The target is a DUF1834 family protein from Oxalobacteraceae, and the sequence used may be just one domain of it. The site is made largely of loops, bordered by helices and a strand. The binder is a nanobody, numbered sequentially along its chain rather than by an antibody scheme.

Target sequence: MNLQTPESKILSTFSAALAQAYPLRTVTRSLKDYAERQPAQLKAGVFTIVTVGQSGADVYDQTLKFMVVGQLQLHEKATGEAIEEIELVMAREVKTLVQRQLYGPLMRITGIDHSAQLETPYGWVSVAIECGPYDATEPLTVDETIGNLSDFLTFRADLDIAQPHQAAAEHDKWAADVPDFSTSQPDAQLHVTIPRSTP

Starting nanobody: QVQLVESGGGLVQAGGSLRLSCAASGSTSRIFLMGWYRQAPGKERELVAAILMEGGSTYYADSVKGRFTISRDNAKNTVYLQMNSLKPEDTAVYYCAAATRSGFFKYWGQGTQVTVSS

The predicted pose of the binder on its target:
């Protein structure tokens, strides 16, 4: 599908950034049970980006809520502690990208949950993220690096030709206030230029 | 097309103050959010502060909260970063950035050097 909602563009852009930053992990948008994953993917660790919700009374000033779910498996005799250590690493990988604030609208982590060693030798971690402000009424676009639909036919942008993204950054917390006054929206195509980075 | 031009960088002693300015030109009606990022040598670029051009909500990195203040002058399409109580750790190239209504920072300035001597 060549057309994207603003939300879908946010999710796909962050997914691409995560895959580029951590190429040994599998990064996907399709949540699956452990049995539905290839064992090699679980041993290397899997990130899944999943929409959770949307909020904001003003459609011109919206927040997208999503999770990054990490899944992993160690050998049958692995301890719960060994699983927990990998979960902590995977959570830090996500925190590092969010802290940079370079891979989408402004982002903030609202919570991190862990398996609590209850599924050893499997593990999981969930990083809850709020992303915004953004305008949910923007017209459907082809991938922001490509522009509108006609431009998409000429680009294989961020998926086939790797574009540099900024690497890990310090953890960053912020409270976003949703403004009362975001009411005026131009009917414009969106164009995203992601700052160059050196992996 | 939006162009961002920073000014106000320089050398200052620790504890001092500087005020950065960023003037936007071109299709400025498309600007939704403006802010400042910085990049120190050997470090990754990081957000410093951002302001919504409508309504004026502000966002700050924890490392600068209470010391830096972002403000805007919409008549001039300009944002300011007032940097007080500067520390050597604030030494970096500071980049102005602007986001469209998508929320993505799309436009970037060339950067201005801020150097804080101990």
């Amino acid at each position: 599908m060549n057309l994207q909602t603003p939300e879908s563009k946010i999710l796909s852009t962050f997914s691409a950034a995560l895959a580029q930053a951590y190429p040994l992990r599998t990064v996907t948008r399709s949540l699956k049970d452990y049995a539905e994953r290839q064992p090699a993917q679980l041993k290397a660790g899997v990130f899944t980006i999943v929409t959770v919700g949307q909020s904001g009374a003003d459609v011109y000033d919206q927040t997208l809520k999503f999770m990054v779910v990490g899944q992993l498996q160690l050998h049958e005799k692995a301890t719960g502690e060994a699983i927990e250590e990998i979960e902590l690493v995977m959570a830090r990988e996500v925190k590092t990208l969010v802290q940079r604030q370079l891979y989408g609208p402004l982002m903030r982590i609202t919570g991190i949950d862990h398996s609590a060693q209850l599924e050893t030798p499997y593990g999981w971690v969930s990083v809850a993220i709020e992303c915004g402000p953004y305008d949910a009424t923007e017209p459907l676009t082809v991938d922001e690096t490509i522009g509108n639909l006609s431009d998409f036919l000429t680009f294989r942008a961020d998926l086939d030709i790797a574009q540099p993204h900024q690497a890990a950054a310090e953890h960053d917390k912020w409270a976003a206030d949703v403004p009362d006054f975001s009411t005026s929206q131009p009917d414009a195509q969106l164009h995203v230029t992601i700052p160059r980075s050196t992996p | 097309q939006v162009q961002l031009v920073e000014s106000g960088g320089g050398l200052v002693q620790a504890g001092g103050s500087l005020r950065l300015s960023c003037a936007a030109s071109g299709s400025t009606s498309r600007i939704f959010l403006m802010g400042w990022y910085r990049q120190a040598p050997g470090k990754e670029r990081e957000l410093v502060a951002a302001i919504l051009m409508e309504g004026g909500s502000t966002y700050y990195a924890d490392s600068v909260k209470g010391r830096f203040t972002i403000s805007r002058d919409n008549a001039k399409n300009t944002v300011y970063l007032q940097m007080n109580s500067l520390k050597p750790e604030d030494t970096a190239v500071y980049y102005c950035a602007a986001a469209t209504r998508s929320g993505f920072f799309k436009y970037w300035g060339q950067g201005t050097q801020v150097t804080v001597s101990s």

Every structure and outcome here is computational, with a prediction of the interface, not an experiment, deciding how each variant fares.

At the start, the nanobody's CDR1 and CDR2 loops lie against the target's Leu106, Pro133 and Tyr134. CDR3 reaches from Asp135 and Glu138 across to the helix carrying Lys9, Ile10 and Thr13, while the framework meets Arg100, Gln101 and Leu102. Mutations are always in the nanobody, and each variant is compared with the current lead, initially the starting design.

Phe32 in CDR1 rests against the target's Pro133 and Tyr134. What does F32M do? The modelled interaction gets stronger, and this variant becomes the current lead. Met32 keeps only Pro133, and as the pose shifts, the nanobody loses Glu44's salt bridge to target Arg100 and Leu52's packing against Pro133. These losses do not explain a gain, though a flexible side chain may let the loops settle better.

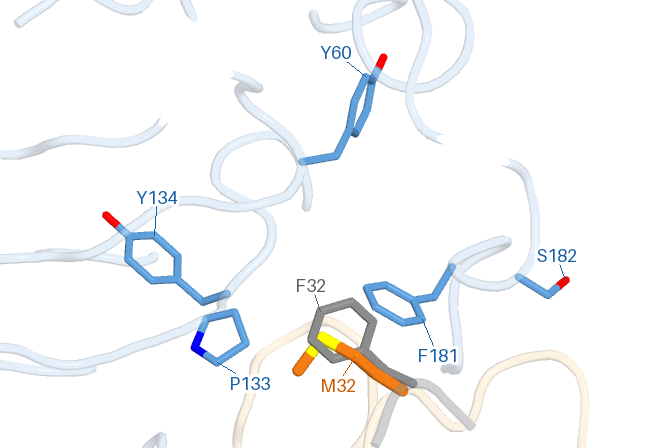
F32M near target Pro133 and Tyr134, with the old side chain gray, the new one orange and target residues blue. Here and below, any dashes link polar atoms that lie close in one sampled model; some don't hold up in repeat predictions, and the text doesn't count them.

Thr28, also in CDR1, has no lasting contact with the target. How does T28S fare? It weakens the modelled interaction. Ser28 makes no stable contact either, but the pose moves, so any effect is probably indirect, perhaps through the loop's shape.

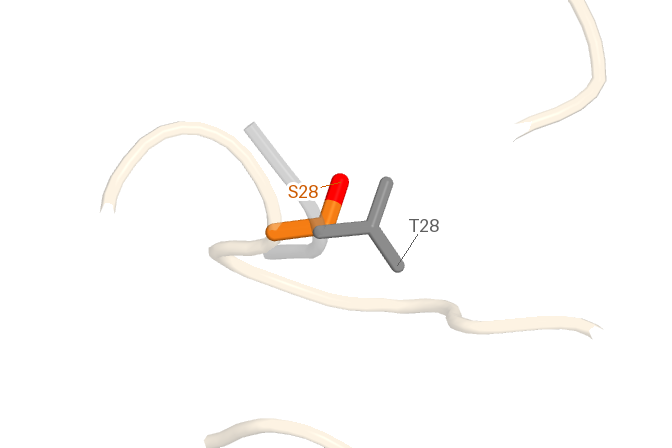
T28S, with no target residue close enough to be drawn.

Met32 touches target Pro133, while Lys106 in CDR3 hydrogen-bonds to the backbone of target Asp143 and lies against Glu144. What follows from M32F+K106R? The modelled interaction gets weaker. Phe32 regains Tyr134, and the shifted pose restores Glu44's salt bridge, but Arg106 loses the lysine's contacts and sits near the target's positively charged Lys9. Repulsion may contribute, as may the return of phenylalanine, and the two cannot be separated here.

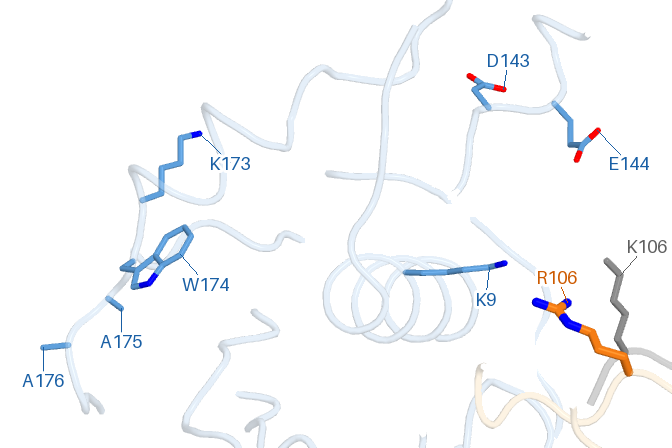
K106R with target Lys9, Asp143 and Glu144.

Thr100 in CDR3 forms a hydrogen bond with target Glu144. What happens with T100Q? The result is a weaker modelled interaction. The pose shifts and Gln100 finds no regular partner. Glutamine can also donate hydrogen bonds, but its longer side chain probably puts the donor in the wrong place.

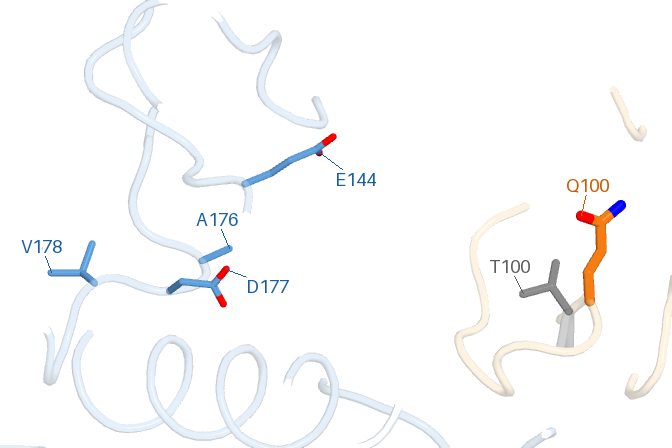
T100Q near target Glu144 and Asp177.

In the current lead, Arg101 of CDR3 holds target Asp135 through packing, a salt bridge and a hydrogen bond between backbones. What is the effect of R101L? The modelled interaction becomes far weaker, and the nanobody can no longer be placed reliably. Leucine could in principle keep the backbone bond, but it has no charge to offer this acidic patch.

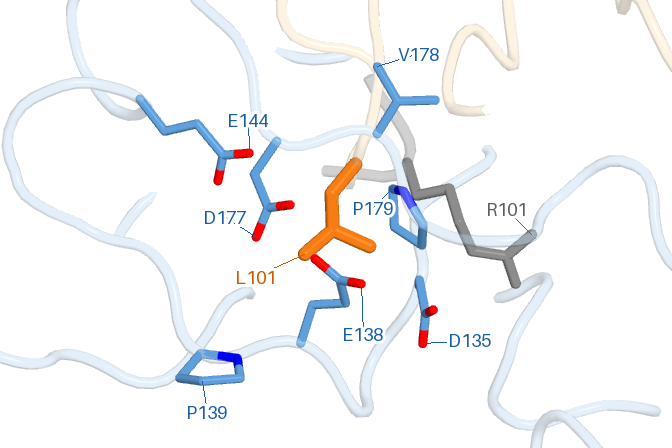
R101L laid onto the earlier design's pose, with target Asp135 and Glu138.

Gly103 in CDR3 only grazes the target's Gly104, Pro105, Leu106, Pro133 and Tyr134. What comes of G103H? Modelled binding weakens sharply, leaving no trustworthy pose. With target residues so close, there may be no room for a ring, or the loop may need a backbone bend that glycine adopts most easily.

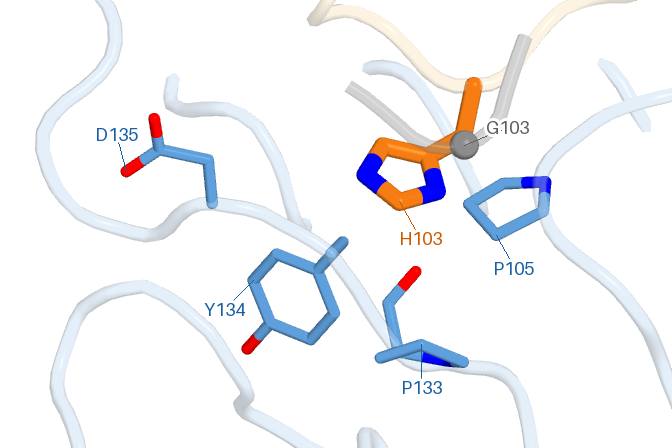
G103H with target Pro105, Pro133, Tyr134 and Asp135.

The nanobody's Thr100 still has its hydrogen bond to target Glu144. How does T100W compare? The modelled interaction is much weaker. Trp100 makes no lasting contact, and the pose moves. Both glutamine and tryptophan are larger than threonine and lose the bond, which suggests that a compact polar residue suits this spot.

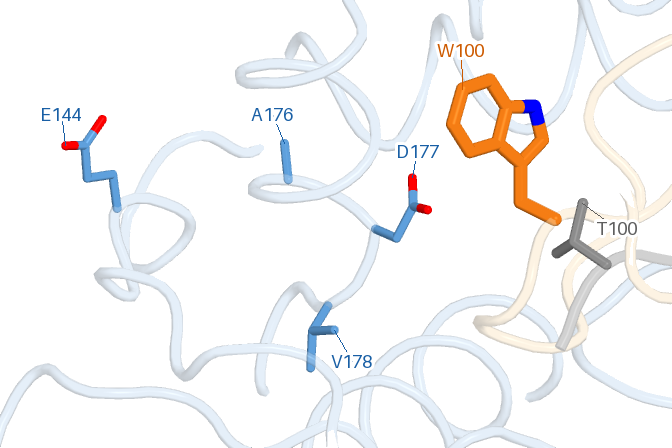
T100W near target Glu144 and Asp177.

Tyr107, at the end of CDR3, has no consistent contact with the target. What does Y107N bring? It greatly weakens the modelled interaction. Asn107 also stays out of contact, and the shifted pose even recovers Glu44's salt bridge to target Arg100. The contacts offer no explanation, although the aromatic ring may support CDR3 from within the nanobody.

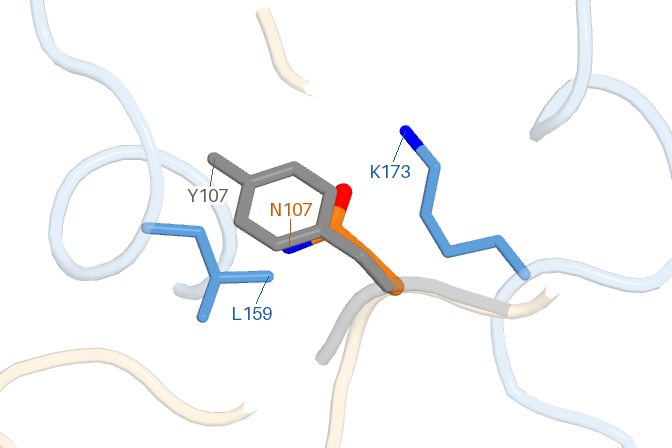
Y107N with the old binder laid onto the new pose, showing target Leu159 and Lys173.

Leu33 in CDR1 and Tyr59 in CDR2 both lean on target Leu106. Where does L33M+Y59Q take the design? The modelled interaction strengthens, making this the current lead. In a shifted pose, both new residues keep Leu106. Met33 also reaches Pro133, and Gln59 hydrogen-bonds to the target's Arg108 and the backbone of Met107. Wider nonpolar contact and an amide suited to the neighbouring strand could each help, but neither mutation is tested alone.

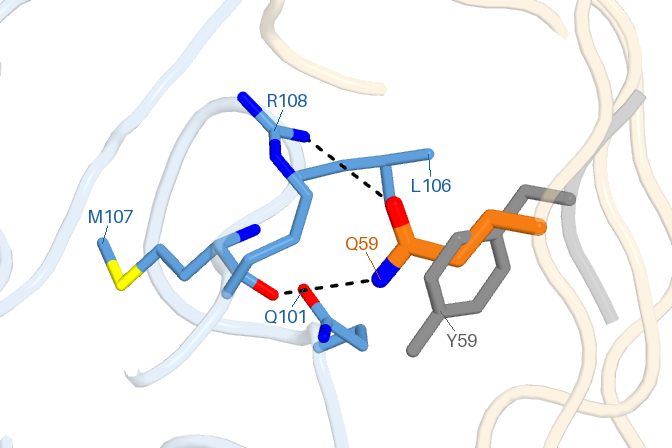
Y59Q with target Leu106, Met107 and Arg108.

Leu52 in CDR2 now just brushes target Pro133. What is the result of L52I? The modelled interaction stays about the same, and the mutation is not kept. Ile52 does sit more fully against Pro133, but exchanging similar hydrophobic residues here apparently counts for little.

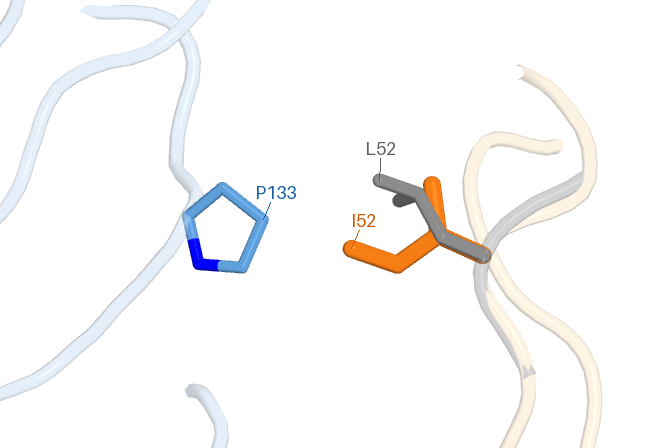
L52I beside target Pro133, with the old binder laid onto the new pose.

The nanobody's Met33 spans target Leu106 and Pro133. What happens with M33G? Predicted binding falls steeply, and no dependable pose emerges. Removing the side chain probably leaves a gap over this hydrophobic patch, which leucine and methionine both cover, and may loosen CDR1 as well.

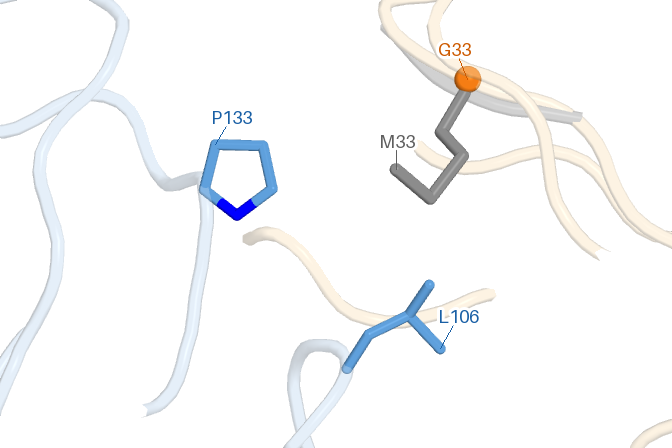
M33G laid onto the earlier design's pose, with target Leu106 and Pro133.

Met32 lies against target Pro133, and Arg101 is paired with target Asp135. How does M32F+R101F turn out? The modelled interaction gets far weaker, with the nanobody's placement uncertain. Phenylalanine at 32 is compatible with a defined pose in earlier designs, so losing the arginine is the likelier cause, though this pair does not isolate it.

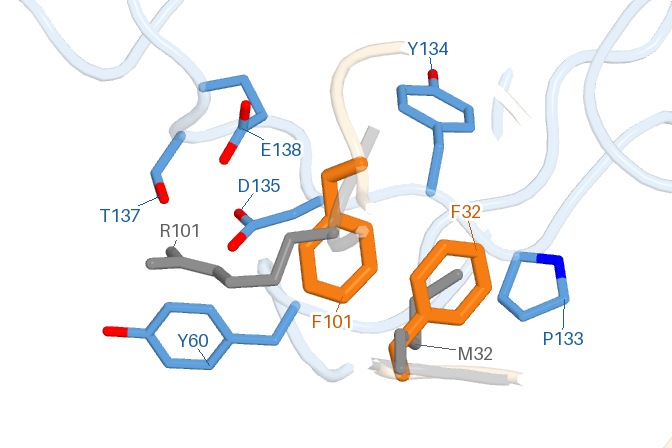
M32F+R101F laid onto the earlier design's pose, with target Pro133, Tyr134, Asp135 and Glu138.

Leu52 lightly touches target Pro133, while Phe104 in CDR3 nestles among the target's Lys9, Ile10, Thr13, Gly104 and Pro105. What does L52I+F104Y change? The modelled interaction is essentially unchanged, so the current lead stands. Ile52 again meets Pro133, Tyr104 loses Ile10 and Thr13 but keeps the rest, and the nanobody's Lys106 gains contact with target Glu144. Since L52I alone is neutral, tyrosine seems tolerated, with no evident benefit from its hydroxyl.

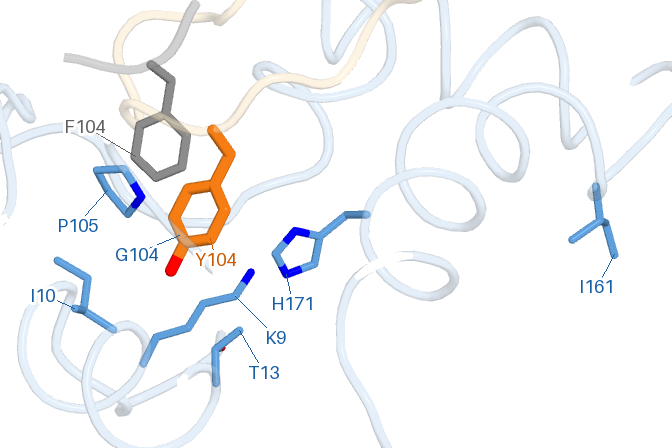
F104Y with target Lys9, Ile10, Thr13, Gly104 and Pro105.

Arg101 retains its salt bridge, packing and backbone bond with target Asp135. What about R101N? The modelled interaction weakens drastically, and the prediction settles on no reliable pose. Polar asparagine does no better than leucine, which points to arginine's positive charge, its reach or both.

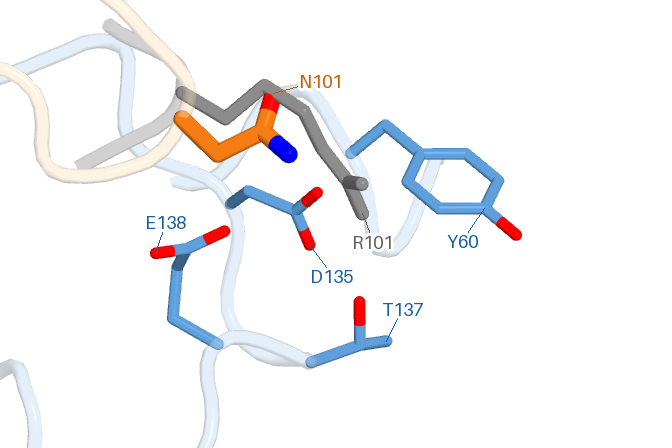
R101N laid onto the earlier design's pose, with target Asp135 and Glu138.

Phe105 in CDR3 sits against target Leu106. What does F105L do? The modelled interaction grows stronger, and this variant takes over as the current lead. Leu105 meets target Leu102 instead, and the pose shifts. The nanobody's Met32 gains Tyr134, Leu52 firms up against Pro133 and Ser102 reaches Glu138. Meanwhile Met33 loses Pro133, Arg45 loses Leu102 and Gln59 gives up its bond to Arg108. The smaller hydrophobic side chain may allow a better overall fit despite those losses.

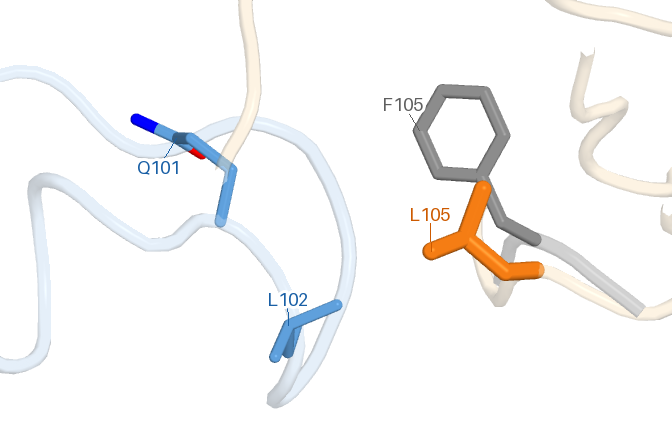
F105L with the old binder laid onto the new pose, showing target Gln101 and Leu102.

The nanobody's Gly103 now skims the target's Gly104, Pro105, Pro133 and Tyr134. How does G103S fare? It leaves the modelled interaction far weaker and the pose unresolved. Even a small side chain does as badly as histidine, suggesting very tight space or a need for glycine's backbone freedom.

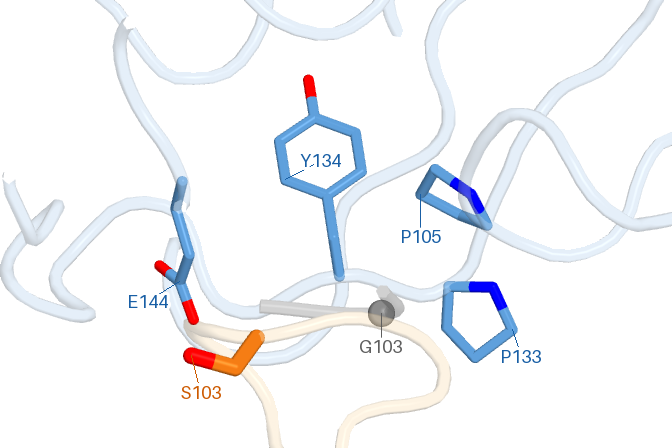
G103S laid onto the earlier design's pose, with target Pro105, Pro133 and Tyr134.

Met33 rests on target Leu106, and Gly103 lies close to the target loops carrying Pro105 and Pro133. What is the outcome of M33F+G103Q? Modelled binding is much weaker, with no credible placement of the nanobody. The other substitutions at 103 suggest that losing glycine could be enough, so the effect of Phe33 remains unknown.

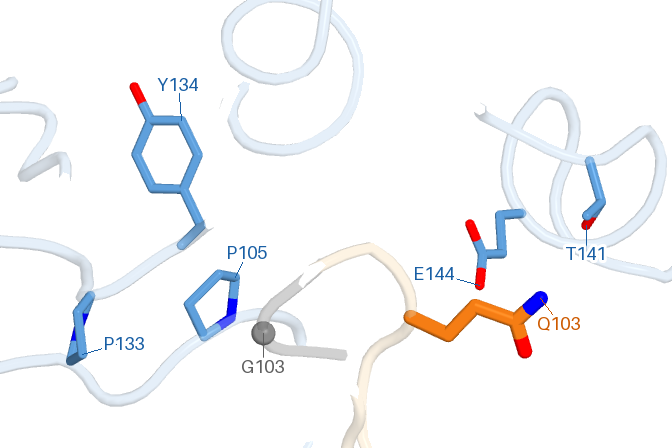
G103Q laid onto the earlier design's pose, with target Pro105, Pro133 and Tyr134.

The best design overall carries F32M+L33M+Y59Q+F105L. Its modelled interaction is far stronger than the starting design's, and its interface is predicted with confidence.

Final nanobody: QVQLVESGGGLVQAGGSLRLSCAASGSTSRIMMMGWYRQAPGKERELVAAILMEGGSTQYADSVKGRFTISRDNAKNTVYLQMNSLKPEDTAVYYCAAATRSGFLKYWGQGTQVTVSS

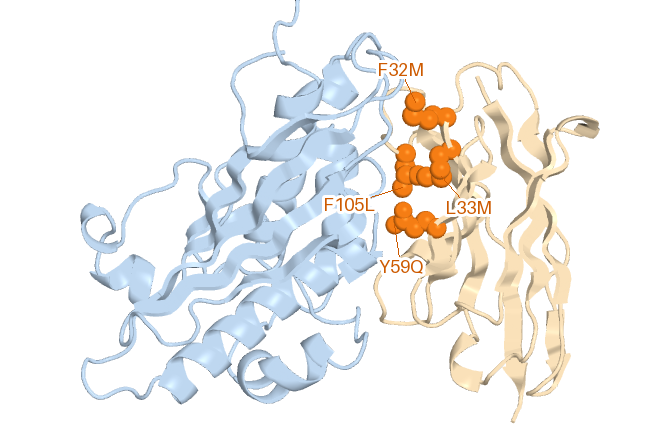
The final complex, with the target pale blue, the nanobody pale orange and side chains that differ from the start shown as orange spheres.

The predictions favor a binder that covers this target's hydrophobic patch with aliphatic side chains: methionine at 32 against Pro133 and Tyr134, methionine at 33 against Leu106, leucine or isoleucine at 52 against Pro133, and leucine at 105 against Leu102. Glutamine at 59, whose advantage is seen only together with Met33, touches Leu106 and bonds to the backbone of Met107. The framework's Tyr37, Glu44, Leu47 and Trp108, all left unmutated, cover target Arg100 to Leu102.

In CDR3, they favor arginine at 101 facing the target's acidic Asp135 and Glu138, glycine at 103 where the target's loops come close, and an aromatic ring at 104 between the Lys9 helix and Pro105. The changes to avoid are an uncharged residue at 101, a side chain at 103, glycine at 33 and larger residues in place of Thr100. Arginine at 106, near target Lys9, is also suspect. Thr28 and Tyr107 appear worth keeping even without steady target contacts, while a salt bridge from Glu44 to target Arg100 is not by itself a sign of stronger predicted binding.